# Reading a nanobody interface with a minor capsid protein

The starting design was a 120-residue nanobody with no reliably predicted way of sitting on its target, a minor capsid protein from the Terrabacteria group. Every structure and every effect on binding described here was computed rather than measured.

Target sequence: MSGIRPIPKRLLIHSVEYEEYIQDDRWGDSFAPPVTIEFVRMEPATAMNRNTTREEVVAQHVLFIDRVFSKPFVQMKEKSKVTFQGKEYEVHKVNVHYTFGPDPHHYEVELV

Starting design: QVQLVESGGGLVQPGGSLRLSCAASGFTISDYLTTWVRQAPGKGPEWIAVIASETDIWRTDSTKGRFTISRDNAKNTLYLQMTSLKPEDTALYYCAKLSGLFDDDDGNYRGPGTQVTVSS

The two are predicted to dock like this:
């Protein structure tokens, strides 16, 4: 039954800047201007260790974005830029987590 | 199918105001980052504003606060309120949908644009 409630808001203490990767002939390969995503949680990837085999790409952080409390609740795009505390990260993978309905419960965003 | 249709452009005198509208269909506007971009003749595109939520907005400094992005989620419509218009604001203005809610959405989409001409 874990994961059926929203992530508690008191754990969503961070904000990040998000610049979406744009792949369009008129804009070229570039980034959209930054927006802030509030009420998120940045966790070091080592705190989320799942006893993996240590594959070639290792996330530095996992960013949690909750449907109920994060503002906005937008699915990030791979290759986009995330800035947290002055450090830039790249969105490597977006994991969508569901509960009982068709709508996502939260995102876990692997940052490198 | 995703469509974005801009309206509200036209010829206006310096100092005037216009409100541009962007009617969206085929997607829910509040599920995506959406934006206004302008392109003047012979120049590259310029980001004007991006809206992530009603309280989370980026605006270009180049318009010095004269332009405000907003949206009406019930009407599925994006707006750009322009005030104190200047000749240098003359451009084709278009709205765009950026990537969003589910992994099946591969593309950014934009409308054909609405012409704004600021001239005496």
């Amino acid at each position: 039954m874990s994961g059926i409630r929203p992530i508690p808001k008191r754990l969503l203490i961070h904000s990040v800047e998000y610049e979406e990767y744009i792949q369009d002939d008129r804009w070229g390969d570039s980034f959209a201007p930054p927006v802030t995503i509030e009420f998120v949680r940045m966790e070091p990837a080592t705190a989320m260790n799942r006893n993996t085999t240590r594959e070639e790409v290792v996330a530095q952080h996992v960013l949690f974005i909750d449907r109920v409390f994060s503002k906005p609740f937008v699915q990030m795009k791979e290759k986009s830029k995330v800035t947290f505390q002055g450090k830039e990260y790249e969105v490597h993978k977006v994991n969508v987590h569901y509960t009982f309905g068709p709508d996502p419960h939260h995102y876990e965003v692997e940052l490198v | 199918q995703v469509q974005l249709v801009e309206s509200g452009g036209g010829l206006v005198q310096p100092g005037g105001s216009l409100r541009l509208s962007c009617a969206a269909s085929g997607f829910t506007i509040s599920d995506y980052l959406t934006t206004w971009v302008r392109q003047a003749p012979g120049k590259g595109p310029e980001w004007i504003a991006v809206i992530a939520s009603e309280t989370d907005i980026w605006r270009t400094d180049s318009t010095k606060g004269r332009f405000t992005i907003s949206r009406d989620n019930a009407k599925n419509t994006l707006y750009l309120q322009m005030t104190s218009l200047k000749p240098e604001d003359t451009a084709l203005y278009y709205c765009a949908k950026l990537s969003g809610l589910f992994d099946d959405d591969d593309g950014n989409y934009r409308g054909p644009g609405t012409q704004v001409t600021v001239s005496s």

Residues are numbered sequentially along each chain, without an antibody numbering scheme. Each trial changed the parent sequence, meaning the best binder so far.

## CDR2 and its neighbors

Trial 1 introduced D56N in CDR2, the second of the binder's three variable loops. All told, the variant was predicted to bind far more strongly. The binder now had a defined position, with N56 resting against target T36 and hydrogen bonding to its backbone. Asparagine is about the size of aspartate but is neutral and can donate hydrogen bonds, which probably suited this stretch of backbone. D56N was carried forward.

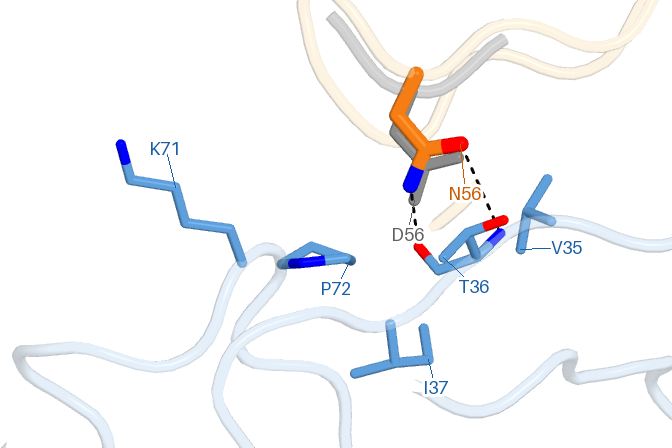
D56N beside target V35, T36 and P72, with the old side chain in gray, the new one in orange and target residues in blue. Each close-up shows one of several predicted models, with close polar atoms joined by dashes; the description keeps to bonds found in a majority of the models.

Trial 2 made L33I+V50E, in CDR1 and CDR2. Relative to the parent sequence, the pair was predicted to strongly disfavor complex formation. Binder L33 had lain against target Y18, V35 and V74, and binder V50 against target P33 and V35, but the variant could not be placed reliably. A charged glutamate on this nonpolar patch was a likely cause, although the branching of isoleucine may also have mattered. Neither change was kept.

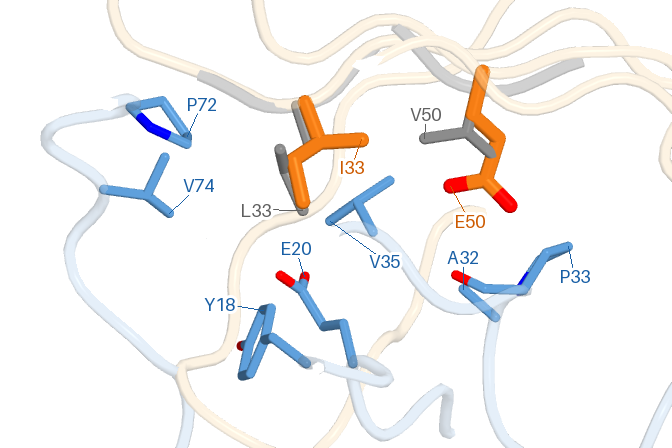
L33I+V50E laid onto the parent's pose, near target Y18, P33, V35 and V74.

In trial 3, the N56D+L98G variant engaged the target far less strongly in the prediction than the parent sequence did. It lacked a settled position and was discarded. N56D removed the amide that had bonded to target T36, while L98G removed a CDR3 side chain that had grazed target E20, I22 and A32. Given trial 1, the return of aspartate may have been enough to explain the loss.

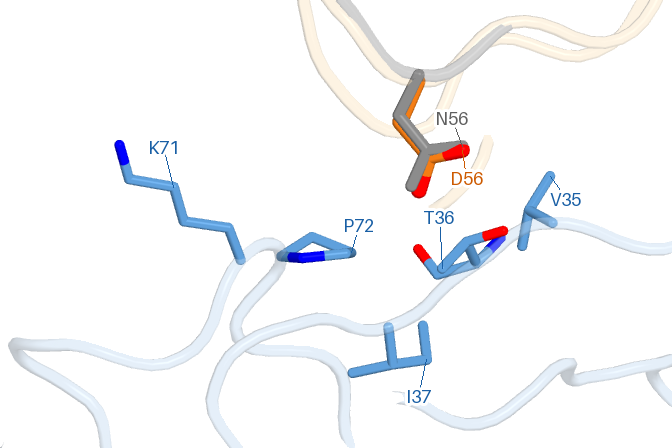
N56D laid onto the parent's pose, near target V35, T36 and I37.

## CDR3 and CDR2 along the target's strands

When S99E+D105Y was introduced into CDR3 in trial 4, the predicted verdict for binding was impairment. Binder E99 retained the serine's backbone hydrogen bond to target E20, and binder position 105 made no lasting contact before or after. Binder L98 and F102 gained contacts with target A32 and D24, respectively, but framework residue W47 lost target I22. Repulsion between the two glutamates was a plausible cause. The pair was dropped.

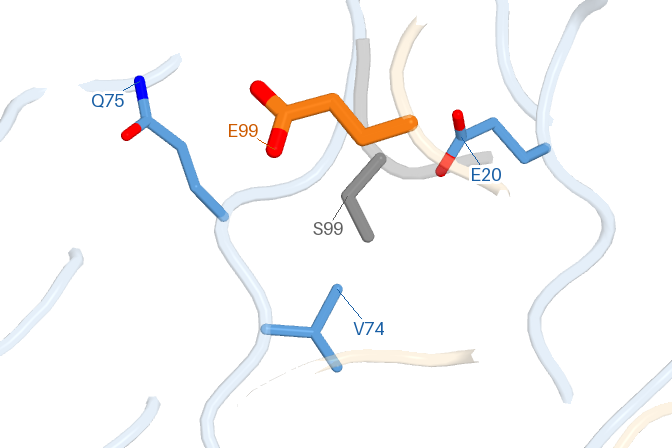
S99E beside target E20, V74 and Q75.

With V50W+W58V in trial 5, the modelled binder appeared to bind far less tightly. In the parent's CDR2, V50 had covered target P33 and V35, and W58 had covered target P33 and P34. The variant had no dependable pose and was set aside. Exchanging large and small side chains may have crowded one site while uncovering the prolines at the other, even though overall hydrophobicity was the same.

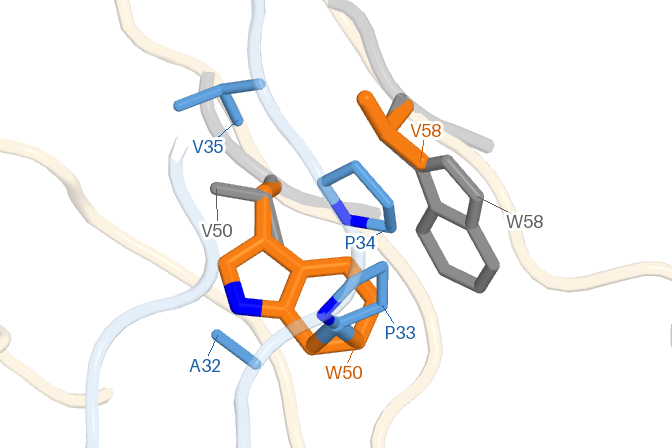
V50W+W58V with target A32, P33, P34 and V35.

Trial 6 combined N56V+S99K. On balance, this variant was predicted to bind more weakly. Binder V56 lost the hydrogen bond to target T36 and only brushed that area. Binder K99 kept its backbone bond to target E20 and reached target Q75, M76 and K77, while framework Y94 met target W27. These additions apparently did not make up for the missing amide, though the lysine may have had its own cost. The parent sequence stayed.

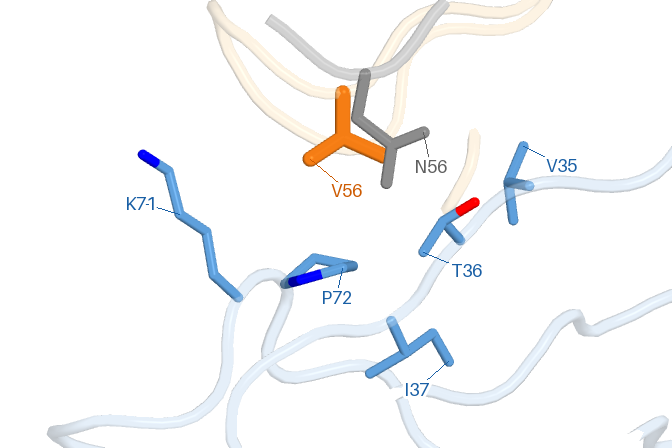
N56V near target V35, T36, K71 and P72.

## Around target F73 and Q75

Trial 7 made L101H+D103N in CDR3. Relative to the parent sequence, the pair was predicted to greatly favor complex formation. Binder L101 had only skimmed target Q75, whereas H101 lay against target F73 and bonded through its backbone to target Y107. Binder D103 had made no stable contact, whereas N103 rested on target Q75 and formed a backbone hydrogen bond to it.

Nearby, binder G100 gained a backbone-to-backbone hydrogen bond with target Q75, and binder F102 met the target's D103 and P104. In CDR2, A52 and N56 lost their packing against target V35 and T36. The pair seemed to seat CDR3 more closely, though neither change could be credited alone. Both were carried forward.

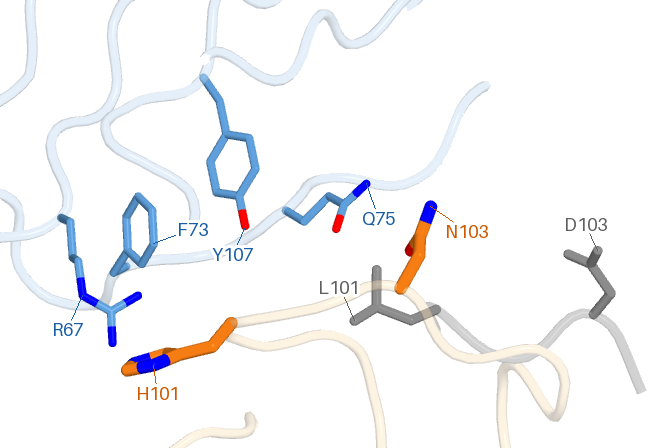
L101H+D103N near target F73, Q75 and Y107, with the old binder laid onto the new pose.

In trial 8, the L33I+L98T variant was computed to engage the target much less strongly than the parent sequence. Binder I33 kept target V35 but traded Y18 for P72 and V74. Binder T98 grazed only target E20, where leucine had also reached I22 and A32. The pose shifted: CDR2 regained some packing, but framework V37 and W47 lost target W27, and binder G100 lost its bond to target Q75. Both new side chains branch close to the backbone, which may have disturbed the fit. They were not retained.

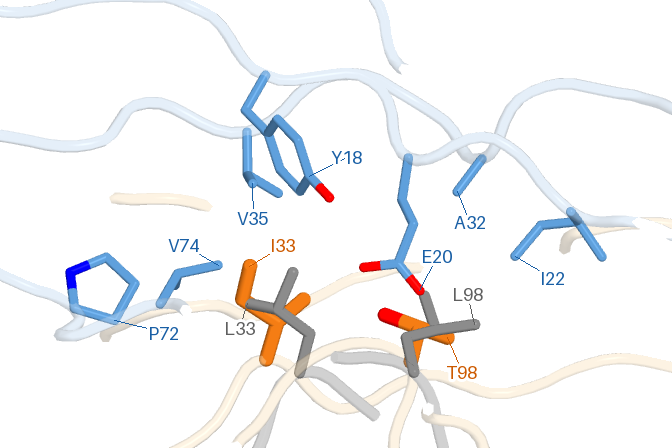
L33I+L98T among target Y18, E20, V35, P72 and V74.

When H101M was introduced alone in trial 9, the predicted result was a large impairment of binding. Methionine preserved both the contact with target F73 and the backbone bond to target Y107, and binder N56 regained packing against target T36. The contacts therefore did not explain the loss. Histidine, whose flat polar ring perhaps fitted better than a flexible chain, stayed in place.

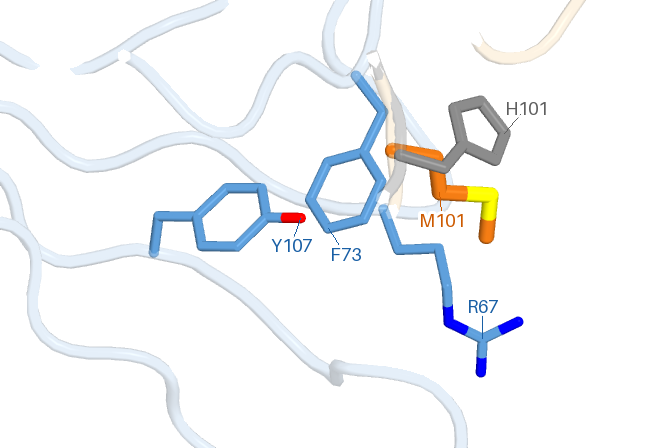
H101M beside target R67, F73 and Y107.

With G100M in trial 10, the binder was expected to bind far less tightly. The backbone bond to target Q75 gave way to glancing contacts with target E20 and V74 through K77. Binder A52 regained target V35, but binder H101 lost its bond to target Y107, and binder F102 left target D103 and P104. Having no side chain probably let glycine bring the two backbones together. G100 was kept.

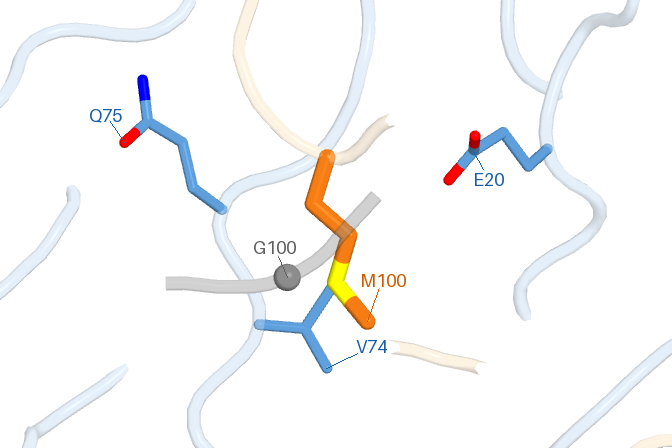
G100M near target E20, V74 and Q75, with the old binder laid onto the new pose.

Trial 11 paired N56L+H101F. All told, the variant was predicted to bind far more weakly. Binder L56 exchanged the hydrogen bond to target T36 for contact with K71 and P72. Binder F101 kept the histidine's contacts and added target V74. Meanwhile, binder L33 lost target Y18 and V35, and binder V50 also lost V35. The new hydrophobic contacts may have drawn the binder off that patch. The pair was rejected.

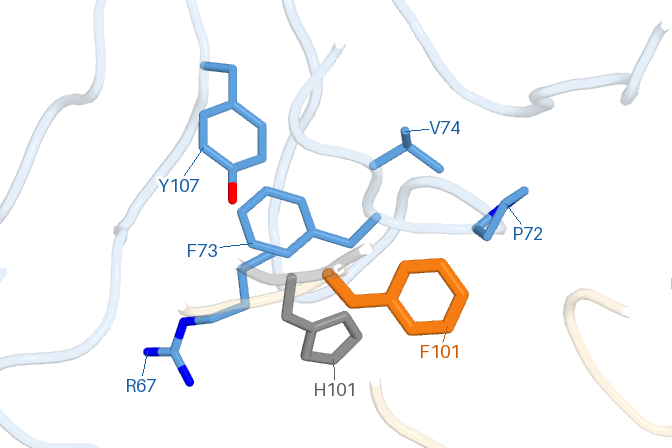
H101F among target R67, F73, V74 and Y107.

## CDR3 between target Y18 and Y107

Trial 12 made S99A+F102G. Relative to the parent sequence, the pair was predicted to favor complex formation. Binder A99 gave up the serine's side-chain hydrogen bond to target E20 but kept the backbone bond and nestled against target Y18 and K77. Binder G102 lost the phenylalanine's contacts with target D103 and P104 and bonded through its backbone to target Y107.

Elsewhere, binder Y94 gained packing and a hydrogen bond with target R26, and binder A96 met target W27. Binder L33 lost target V35, and binder H101 and N103 lost their backbone bonds. The smaller side chains may together have let the loop settle into a better fit. Both changes were carried forward.

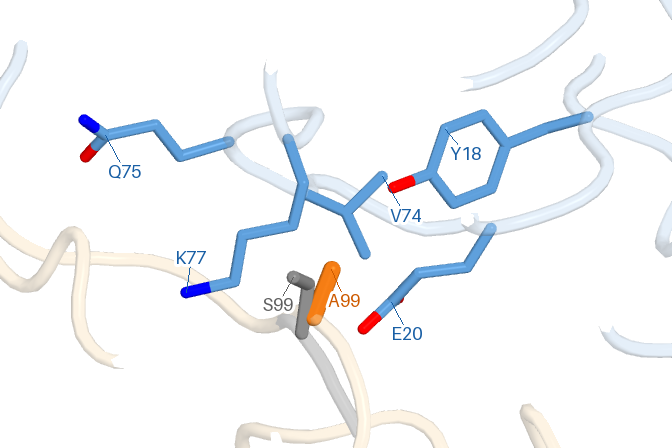
S99A beside target Y18, E20 and K77.

In trial 13, the A99G+N103T variant engaged the target far less strongly in the prediction than the parent sequence did. Binder G99 kept the backbone bond to target E20 but lost Y18 and K77, and binder T103 lacked the asparagine's light contact with target Q75. Binder Y94 and L98 also let go of target R26 and E20, although binder L33 and N56 regained some packing. Alanine's methyl group may have filled a useful space. Both changes were discarded.

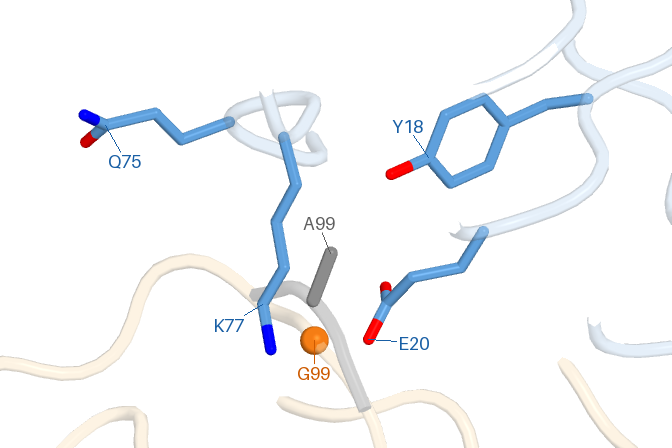
A99G near target Y18, E20, Q75 and K77.

When W58L+G102M was introduced in trial 14, the computed verdict was impaired binding. Binder L58 touched target V35 in place of P33 and P34. Binder M102 lost the backbone bond to target Y107 and made only faint contacts. Hydrogen bonds appeared from binder Q39, H101 and N103 to target R26, Y107 and Q75, respectively, but apparently did not compensate. Aromatic rings stack well on prolines, so losing the tryptophan plausibly contributed. The parent sequence stood.

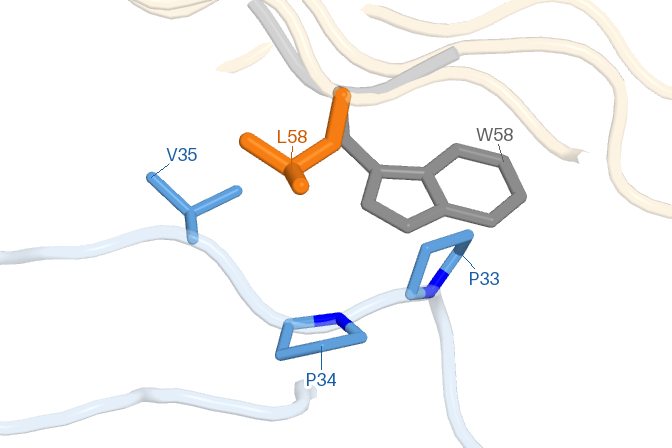
W58L beside target P33, P34 and V35.

With L98Y+A99K in trial 15, the modelled binder appeared to bind much less tightly. Binder Y98 kept target E20 and added A32, while binder K99 kept target E20 and K77 but lost Y18. The backbone bond from binder G100 to target Q75 disappeared, and one formed from binder G102 instead. Added bulk may have displaced the loop, and a positive charge beside target K77 may also have hurt. Neither change was adopted.

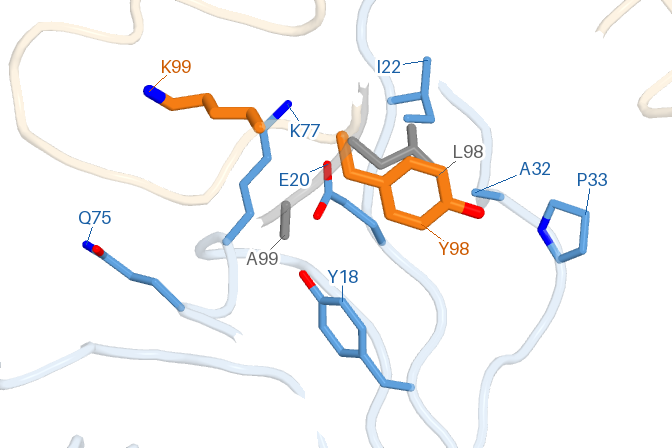
L98Y+A99K among target Y18, E20, A32, Q75 and K77.

Trial 16 made L98N+G102V. Overall, the variant was predicted to bind far more weakly. Binder N98 lost the leucine's hold on target E20, and binder V102 grazed target Q23 and D24 instead of bonding to Y107. Binder Y94, A96 and A99 lost packing against target R26, W27 and Y18, respectively, although binder L33 regained target V35. These scattered losses suggested a rearranged CDR3, and the pair was dropped.

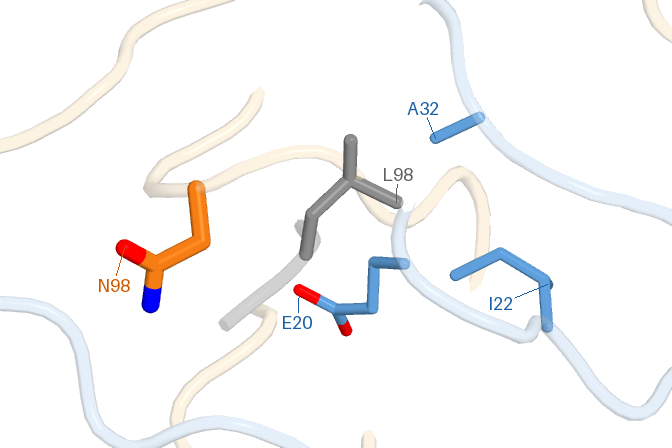
L98N near target E20, I22 and A32.

## The whole interface

The best design came from trial 12 and carried D56N+S99A+L101H+F102G+D103N. It had a confidently modelled interface and was predicted to bind far better than the starting design.

Final design: QVQLVESGGGLVQPGGSLRLSCAASGFTISDYLTTWVRQAPGKGPEWIAVIASETNIWRTDSTKGRFTISRDNAKNTLYLQMTSLKPEDTALYYCAKLAGHGNDDDGNYRGPGTQVTVSS

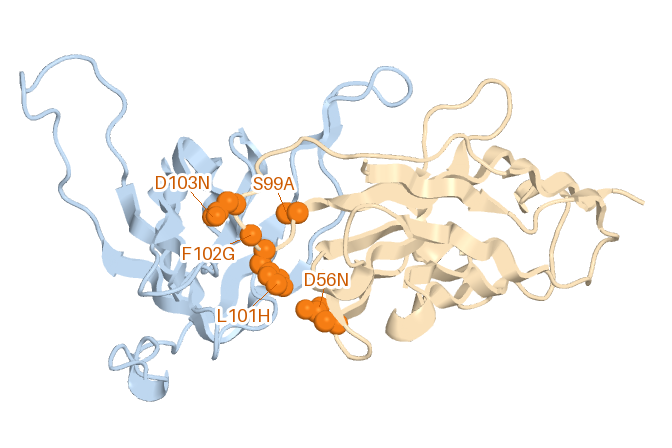
The whole final complex, with the target in pale blue, the binder in pale orange and side chains that differ from the start as orange spheres.

In this model, the binder's framework carried a substantial part of the interface. Binder V37, P45, W47, Y94 and R110, together with A96 of CDR3, surrounded target W27, and R110 formed salt bridges with target D24 and D25. These positions were never varied, so their value was inferred from structure alone.

In CDR1 and CDR2, the predictions favored nonpolar side chains of particular shapes: leucine at binder position 33 against target Y18 and V74, with valine at 50 and tryptophan at 58 over target P33 through V35. At binder position 56, they favored a neutral amide that could bond to the backbone of target T36.

In CDR3, they favored leucine at 98 against target E20, alanine at 99 against target Y18 and K77, and histidine at 101 against target F73. Glycines at binder positions 100 and 102 made backbone bonds to target Q75 and Y107. The evidence was most direct for binder N56, G100 and H101, since only those positions were changed singly.

The predictions argued against acidic side chains at binder positions 50, 56 and 99, bulk at 99, 100 and 102, and replacing L98 or H101. They favored a compact CDR3 whose backbone lay close to the target over larger side chains that merely touched more of it.